A nanobody against a DUF3127 domain-containing protein

A lone tyrosine, set in a strand between a leucine and a glutamate, marked the site on this DUF3127 domain-containing protein. The binder was a nanobody, varied one or two mutations at a time. All structures and binding outcomes here came from computational prediction, and none was measured.

Target sequence, possibly a single domain of the protein: MKVNNPRHPHKCTVYRIIGEDSFSDGKKVILYEGICRKEGSTNLGTFKTDNVIKSDYLLSLPEIVEGILAGDLIDVTDRQGTFTQCMVTDSYAGNLGTTVYFNLAKN

Starting nanobody: QVQLVESGGGLVQAGGSLRLSCAASGFTVYNNVIYWYRQAPGKEREWVAAISTRYDSTEYADSVKGRFTISRDNAKNTVYLQMNSLKPEDTAVYYCYVDRRRKYWGQGTQVTVSA

This is the structural model for those sequences.
């Protein structure tokens, strides 16, 4: 279930769907898989585009993962359960690791 | 400056093999997803293969699966596309691609497969 790591007590997979079109489902490419921390966030994600996107959550990764982009997906398990196909809104890779802002999937 | 340079294209008979290279500069392939695309004359550019170089997580278009292999050498900052059992319909310009908040394409390398 949960790893006993107080800094990164949760588990996640960050992935990208590639090659999706009207005739085929996409393929899943793994960008990161391992321990993380899922936290609530009130941060408004700001891109260098014309949009401001609100992010309800963030994911702290203990590794530098520079290739994560808006629109990538997250499956994450915390003590409340497993949340799938969460959508990345922004990502920042710094010297201490990576912060990934995201929202839960809404159906 | 982000730059991608493809090489290794050429003329080959059907059933033959080629190995394409994509040399990257201005960023490290290790932390990125690198793609191969191709474009045949008169057709739209189509995705061929992708690699997340951190985990060697690879995926292929159905038309090339089992014949093409994408791989990497992080020390050389280079991604490869090994193309086996080539068919005339594989004839195209092959492009290396990365999305790093901007879309970067190489100039392409021509692959021609004769019957």
């Amino acid at each position: 279930m949960k790893v006993n790591n107080p800094r990164h007590p949760h588990k996640c997979t960050v992935y990208r769907i590639i090659g999706e079109d009207s005739f085929s489902d996409g393929k899943k490419v793994i960008l990161y898989e391992g321990i993380c921390r899922k936290e609530g966030s009130t941060n408004l994600g700001t891109f260098k585009t014309d949009n401001v996107i609100k992010s309800d959550y963030l994911l702290s990764l203990p590794e530098i993962v520079e290739g994560i982009l808006a629109g990538d997906l997250i499956d994450v398990t915390d003590r409340q359960g497993t949340f799938t196909q969460c959508m990345v809104t922004d990502s920042y890779a710094g010297n201490l690791g990576t912060t990934v802002y995201f929202n839960l999937a809404k159906n | 400056q982000v730059q991608l340079v493809e090489s290794g294209g050429g003329l080959v008979q059907a059933g033959g093999s080629l190995r394409l290279s994509c040399a990257a500069s201005g960023f490290t392939v290790y932390n990125n997803v690198i793609y191969w695309y191709r474009q045949a004359p008169g057709k739209e550019r189509e995705w061929v293969a992708a690699i997340s170089t951190r985990y060697d997580s690879t995926e292929y278009a159905d038309s090339v699966k089992g014949r093409f292999t994408i791989s990497r050498d992080n020390a050389k900052n280079t991604v490869y596309l090994q193309m086996n059992s080539l068919k005339p319909e594989d004839t195209a310009v092959y492009y290396c691609y990365v999305d790093r908040r901007r879309k970067y394409w190489g100039q392409g390398t021509q692959v021609t497969v004769s019957a």

Numbering ran sequentially along each chain, without an antibody scheme. In the starting model, the binder's CDR2 lay along the target strand from Lys27 to Glu33 and reached Glu63 in a loop. CDR1 met the target's Arg16, Ile18, Glu66 and Gly67, while CDR3 met Leu69, Asp90 and Ser91. The framework added contacts with the target's Ile18, Gly19 and Lys27.

The first variant combined N32L and R101K, and its predicted hold on the target was far looser. Binder Asn32 in CDR1 had only grazed the target's Gly67. Binder Arg101 in CDR3 had formed a salt bridge with Asp90 and a hydrogen bond to the Ser91 backbone. Lysine keeps the charge with fewer hydrogen-bond donors, but the variant could not be placed reliably, and neither mutation could be singled out.

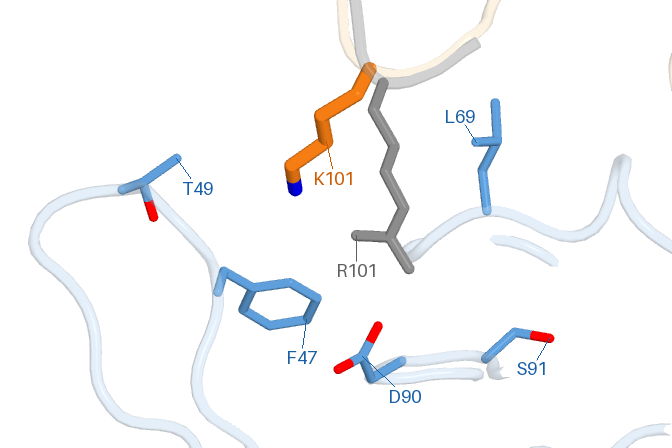
R101K laid onto the earlier pose near target Asp90 and Ser91, with the old side chain gray, the new one orange and target residues blue. Here and below, any dashes link polar atoms that lie close in one sampled model; only those that persist from model to model count as bonds in the text.

Against the starting design, N31I likely lost heavily on binding. Binder Asn31 in CDR1 had rested on the target's Glu66 and shared a backbone hydrogen bond with Gly67. A branched isoleucine may have disturbed that arrangement, though no dependable complex emerged to show it.

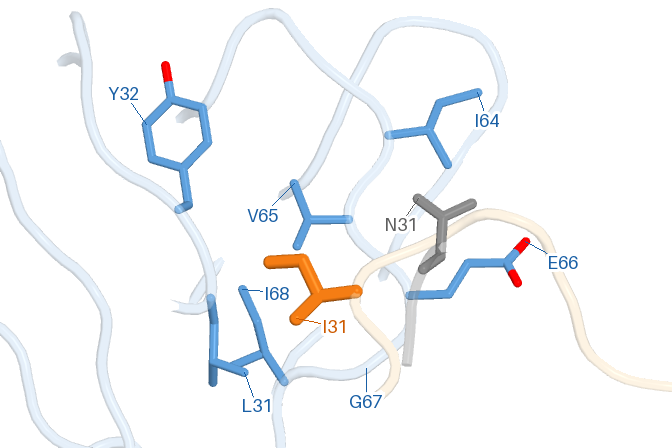
N31I laid onto the earlier pose near target Glu66 and Gly67.

After N31I and D56G together, predicted affinity was far lower. Binder Asp56 in CDR2 had no lasting contact with the target. Replacing it with flexible glycine did not make up for N31I, and the binding geometry was again uncertain.

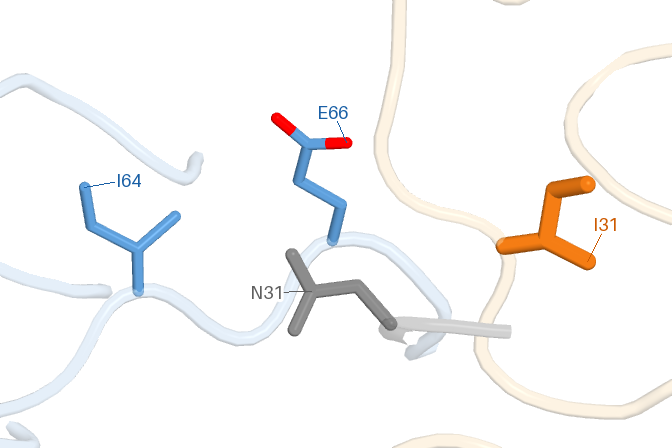
N31I laid onto the earlier pose beside target Ile64 and Glu66.

Relative to the starting design, N32L alone was predicted to bind much worse. Leucine replaced a polar side chain that had just brushed the target's Gly67, and the model found no convincing placement. So faint a contact did not explain the loss, but the first variant evidently had not needed R101K to fare badly.

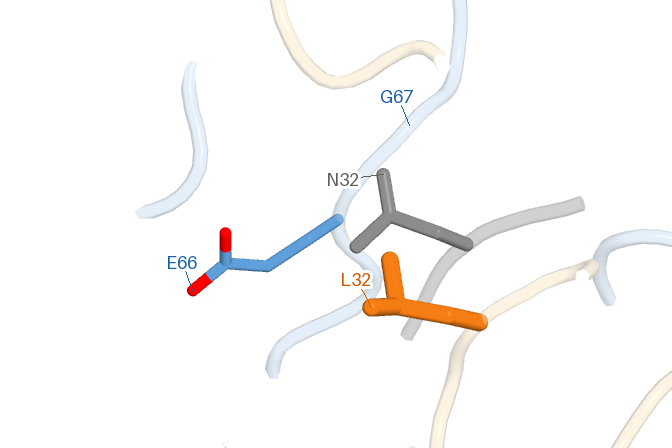
N32L beside target Glu66 and Gly67.

With Y55H and S57V in CDR2, the modelled hold was far looser. Binder Tyr55 had covered the target's Ile30, Leu31 and Tyr32 and hydrogen-bonded to the Glu33 backbone. Binder Ser57 had touched Ile30 and bonded to its backbone. Histidine is shorter than tyrosine and valine has no hydroxyl, so both bonds were plausibly at risk, but the complex was too uncertain to check.

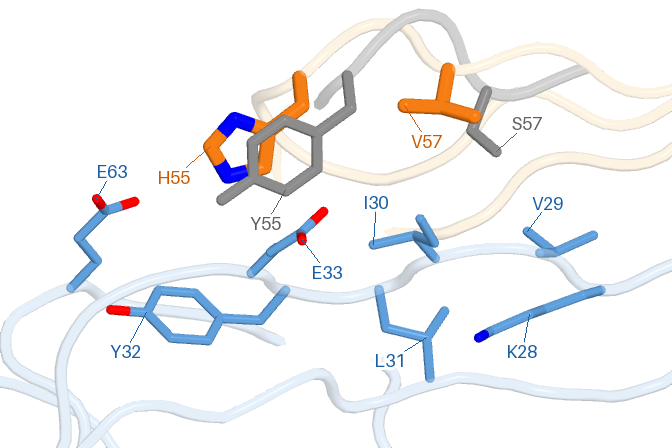
Y55H and S57V along target Ile30, Leu31, Tyr32 and Glu33.

Against the starting design, N32L with S52V likely won on binding, and this variant became the best design so far. In CDR2, Val52 gave up the serine's hydrogen bond to the target's Ile30 backbone and settled against its Val29, while binder Leu32 leaned on Glu66. Binder Asn31 lost its contacts with Glu66 and Gly67, and Ser57 lost its hydrogen bond. Since N32L alone had fared badly, S52V made the difference in this pairing, perhaps by matching one nonpolar side chain with another.

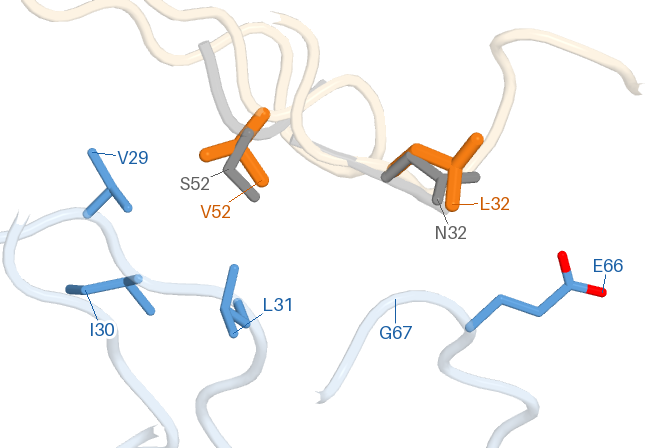
S52V and N32L near target Val29, Ile30 and Glu66.

After V52M, computed affinity was far lower. The binder's compact valine had fitted against the target's Val29, whereas the methionine variant had no trustworthy placement. Both side chains are hydrophobic, so the extra length was the likelier problem.

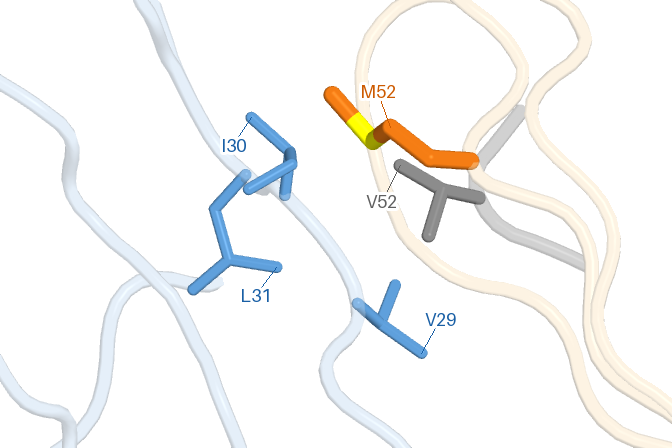
V52M beside target Val29, Ile30 and Leu31.

Relative to the best design so far, A50R with Y55A probably bound much worse, according to the model. Binder Ala50 in CDR2 had scarcely reached the target's Ile18, and Tyr55 had lain on Ile30 and Tyr32 while bonding to the Glu33 backbone. No credible complex formed. A long charged group near Ile18 or the missing ring could have been responsible.

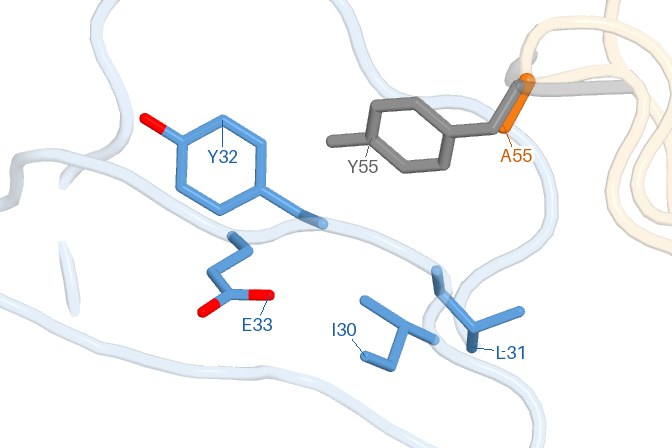
Y55A laid onto the earlier pose near target Ile30, Tyr32 and Glu33.

The next change was Y35Q with R100Q, and the predicted hold was tighter, so both were carried forward. In CDR1, Gln35 kept the tyrosine's contact with the target's Ile18 but not its hydrogen bond to Arg16. In CDR3, Gln100 skimmed Gly67, where arginine had made no stable contact. Binder Asn31 gained a bond to the Glu66 backbone and Val33 met the target's Val29, while Leu32 left Glu66. Shedding bulk may have let the loops reseat, but the credit could not be divided.

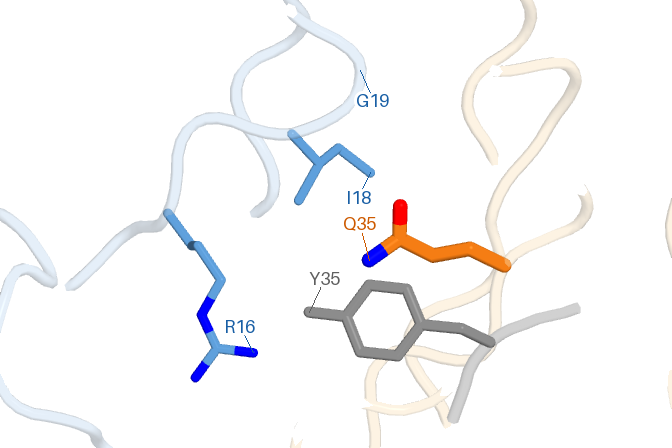
Y35Q near target Arg16, Ile18 and Gly19.

Against this new best design, N31I likely won on binding, and it was kept. Binder Asn31 had been bonding to the backbone of the target's Leu31 and Glu66, whereas Ile31 made no persistent contact. Binder Leu32 now nestled against Leu31 and Gly67, and Gln100 closed onto Gly67, although Val33 left the target's Val29. The benefit therefore seemed indirect. The same mutation had been costly in the starting design, which suggested that it depended on the changes made since.

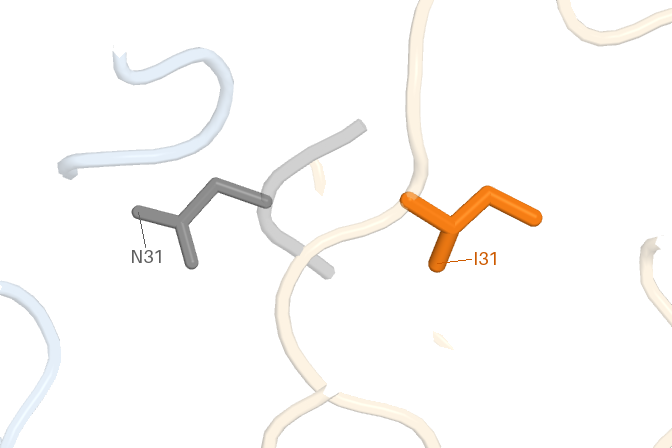
N31I with the old binder laid onto the new pose and no target residue near enough to draw.

After L32Q and Y55F, predicted affinity was far lower. Binder Gln32 kept the contacts with the target's Leu31 and Gly67 and added a hydrogen bond to the Glu66 backbone. Binder Phe55 covered Ile30, Leu31 and Tyr32 but, lacking a hydroxyl, lost the bond to Glu33. Binder Arg54 gained a bond to the Leu31 backbone, while CDR3 let go of Leu69 and Gly67. The new hydrogen bonds apparently did not repay those losses, and either mutation could have been at fault.

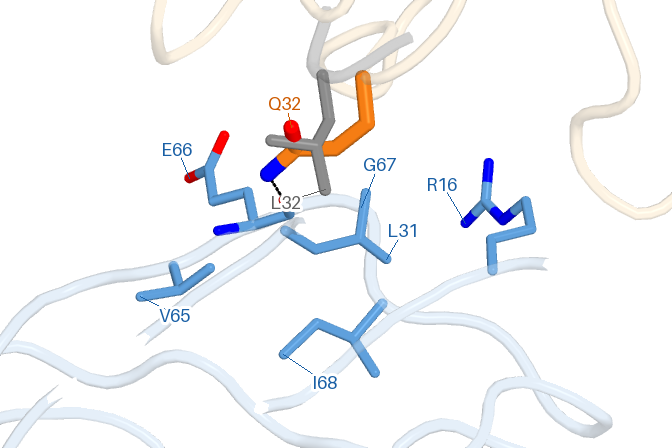
L32Q near target Leu31, Glu66 and Gly67.

Relative to the best design so far, R54F was expected to bind much worse. Binder Arg54 in CDR2 had lain against the target's Tyr32 and formed a salt bridge with Glu63. Phenylalanine touched Glu63 and Val65 but offered no charge. Binder Leu32 and Val52 found more nonpolar partners, yet Tyr55, Glu59 and Asp99 parted from the target's Ile30, Lys27 and Leu69, respectively. This single mutation suggested that the arginine helped set the position of the whole binder.

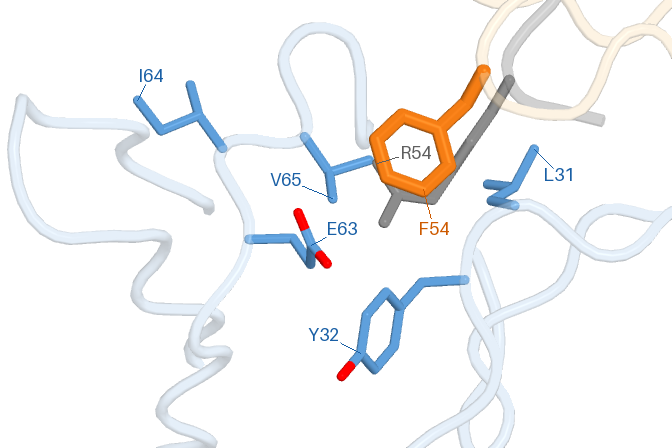
R54F among target Tyr32, Glu63 and Val65.

With Y30L and D99E, the modelled hold was neither appreciably tighter nor looser, and the pair was not kept. Binder Tyr30 in CDR1 had rested on the target's Glu66, a contact leucine did not maintain. In CDR3, Glu99 met Leu69 as aspartate had, and binder Leu32 picked up Val65. Both positions may have been tolerant, or their effects may have cancelled.

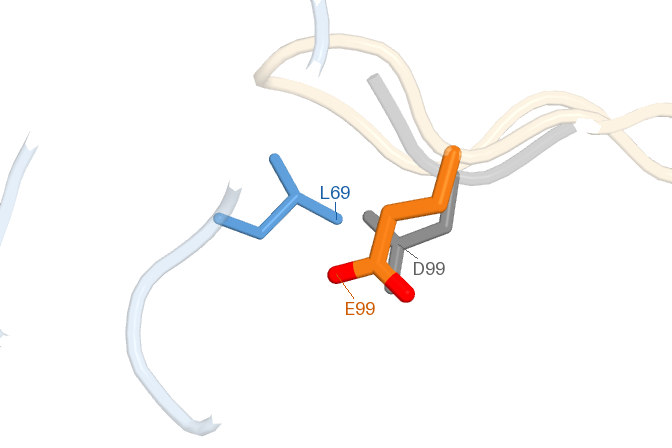
D99E beside target Leu69.

Against the best design so far, R54Y with E59D likely lost by a wide margin on binding. Binder Tyr54 touched the target's Glu63 and Val65, trading the salt bridge for a hydrogen bond and leaving Tyr32. In CDR2, Glu59 had spanned the target's Lys27 and Val29. The shorter Asp59 formed only a salt bridge with Lys27, while framework Asp62 lost its own. CDR1 gained some contacts, but binder Val29 left Glu66 and Tyr55 left Ile30. As with R54F, a neutral ring seemed a poor substitute for arginine, though E59D may have contributed.

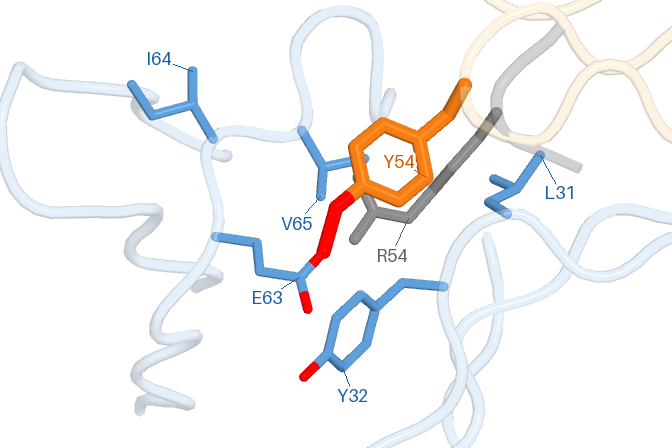
R54Y among target Tyr32, Glu63 and Val65.

After V33W and R54S, computed affinity was far lower, and the binder's placement was unclear. Binder Val33 in CDR1 had sat just within reach of the target's Arg16 and Leu31, so tryptophan may have crowded them. Serine at binder position 54 had neither the length nor the charge to bridge to Glu63.

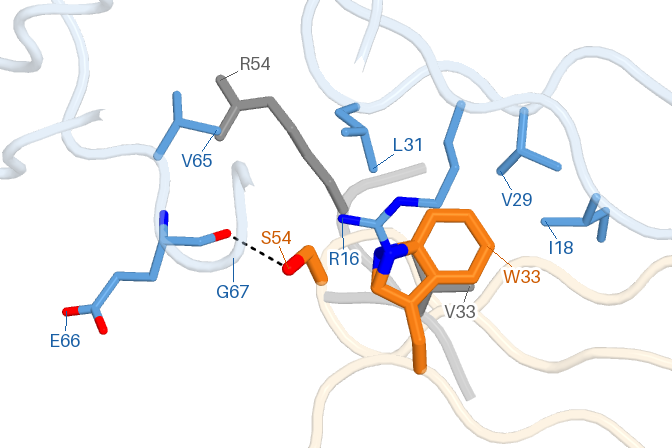
V33W and R54S near target Arg16, Leu31 and Val65.

Relative to the best design so far, V52W with R54W was predicted to bind much worse. No reliable complex was obtained. The mutations put a large ring where the binder's valine had met the target's Val29 and removed the charge facing Glu63. Either seemed sufficient, given V52M and R54F.

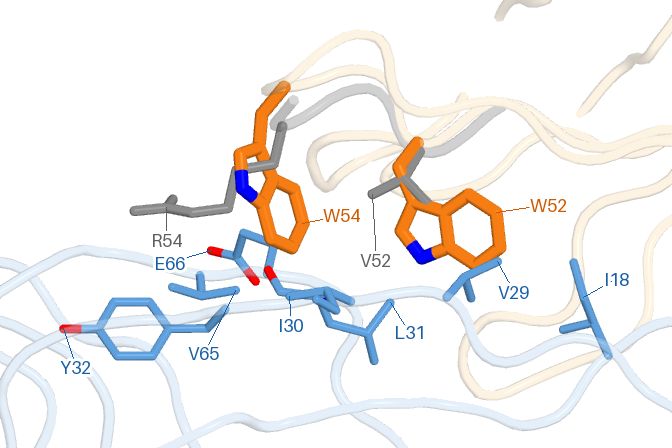
R54W and V52W laid onto the earlier pose near target Val29, Leu31 and Tyr32.

With V33Y and E59Y, the predicted hold was far looser. Binder Tyr33 reached the target's Arg16, Ile18 and Val29, well beyond the valine's light touch. Binder Tyr59 kept Val29 and bonded to the Ile30 backbone but left Lys27. Binder Val52 and Arg54 also gained contacts. However, framework Glu44, Glu46 and Trp47 lost their links to the target's Ser22, Phe23 and Asp21, respectively. The added bulk may have tilted the framework away from that loop.

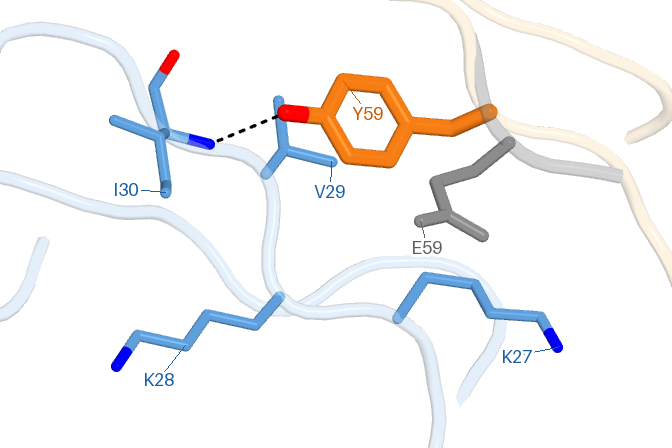
E59Y beside target Lys27, Val29 and Ile30.

Against the best design so far, Q100H likely tied on binding and was not adopted. Binder Gln100 had lain on the target's Gly67. Histidine met Glu66 instead, while binder Tyr30 lost that residue, so one contact appeared to be exchanged for another.

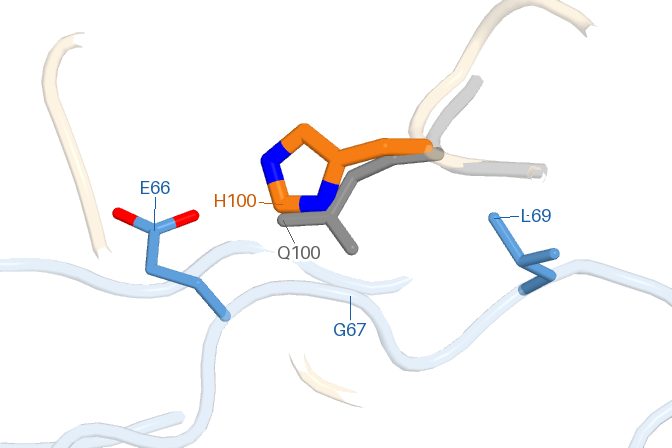
Q100H near target Glu66, Gly67 and Leu69.

The best design overall carried N31I, N32L, Y35Q, S52V and R100Q. It was predicted to bind far better than the start, with a confidently modelled interface.

Final nanobody: QVQLVESGGGLVQAGGSLRLSCAASGFTVYILVIQWYRQAPGKEREWVAAIVTRYDSTEYADSVKGRFTISRDNAKNTVYLQMNSLKPEDTAVYYCYVDQRRKYWGQGTQVTVSA

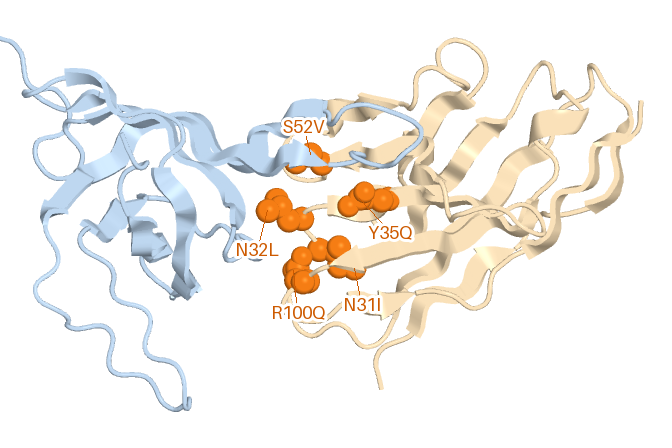
The final complex, with the target pale blue, the binder pale orange and side chains that differ from the start as orange spheres.

The predictions favored a CDR2 fitted closely to the target's strand. That meant a compact hydrophobic Val52 against the target's Val29, and a long, positive Arg54 lying on Tyr32 and pairing with Glu63. Binder Tyr55 supplied a ring for Ile30 and Tyr32 and a hydroxyl for the Glu33 backbone, although it was never changed alone. Acidic Glu59 and Asp62 faced the target's Lys27, while framework Glu44, Glu46 and Trp47 held the stretch from Ile18 to Phe23.

In CDR1, the predictions favored Leu32 against the target's Leu31 and Gly67, Ile31 beside it, and Gln35 on Ile18, but Leu32 and Ile31 were favorable only alongside other mutations. Binder positions 30, 99 and 100 appeared more forgiving. The changes to avoid were longer or bulkier side chains at binder position 52, loss of the arginine at 54 and, less certainly, large rings at 33 or loss of the tyrosine at 55. New local contacts did not improve predicted binding when the framework or CDR3 lost its footing in exchange.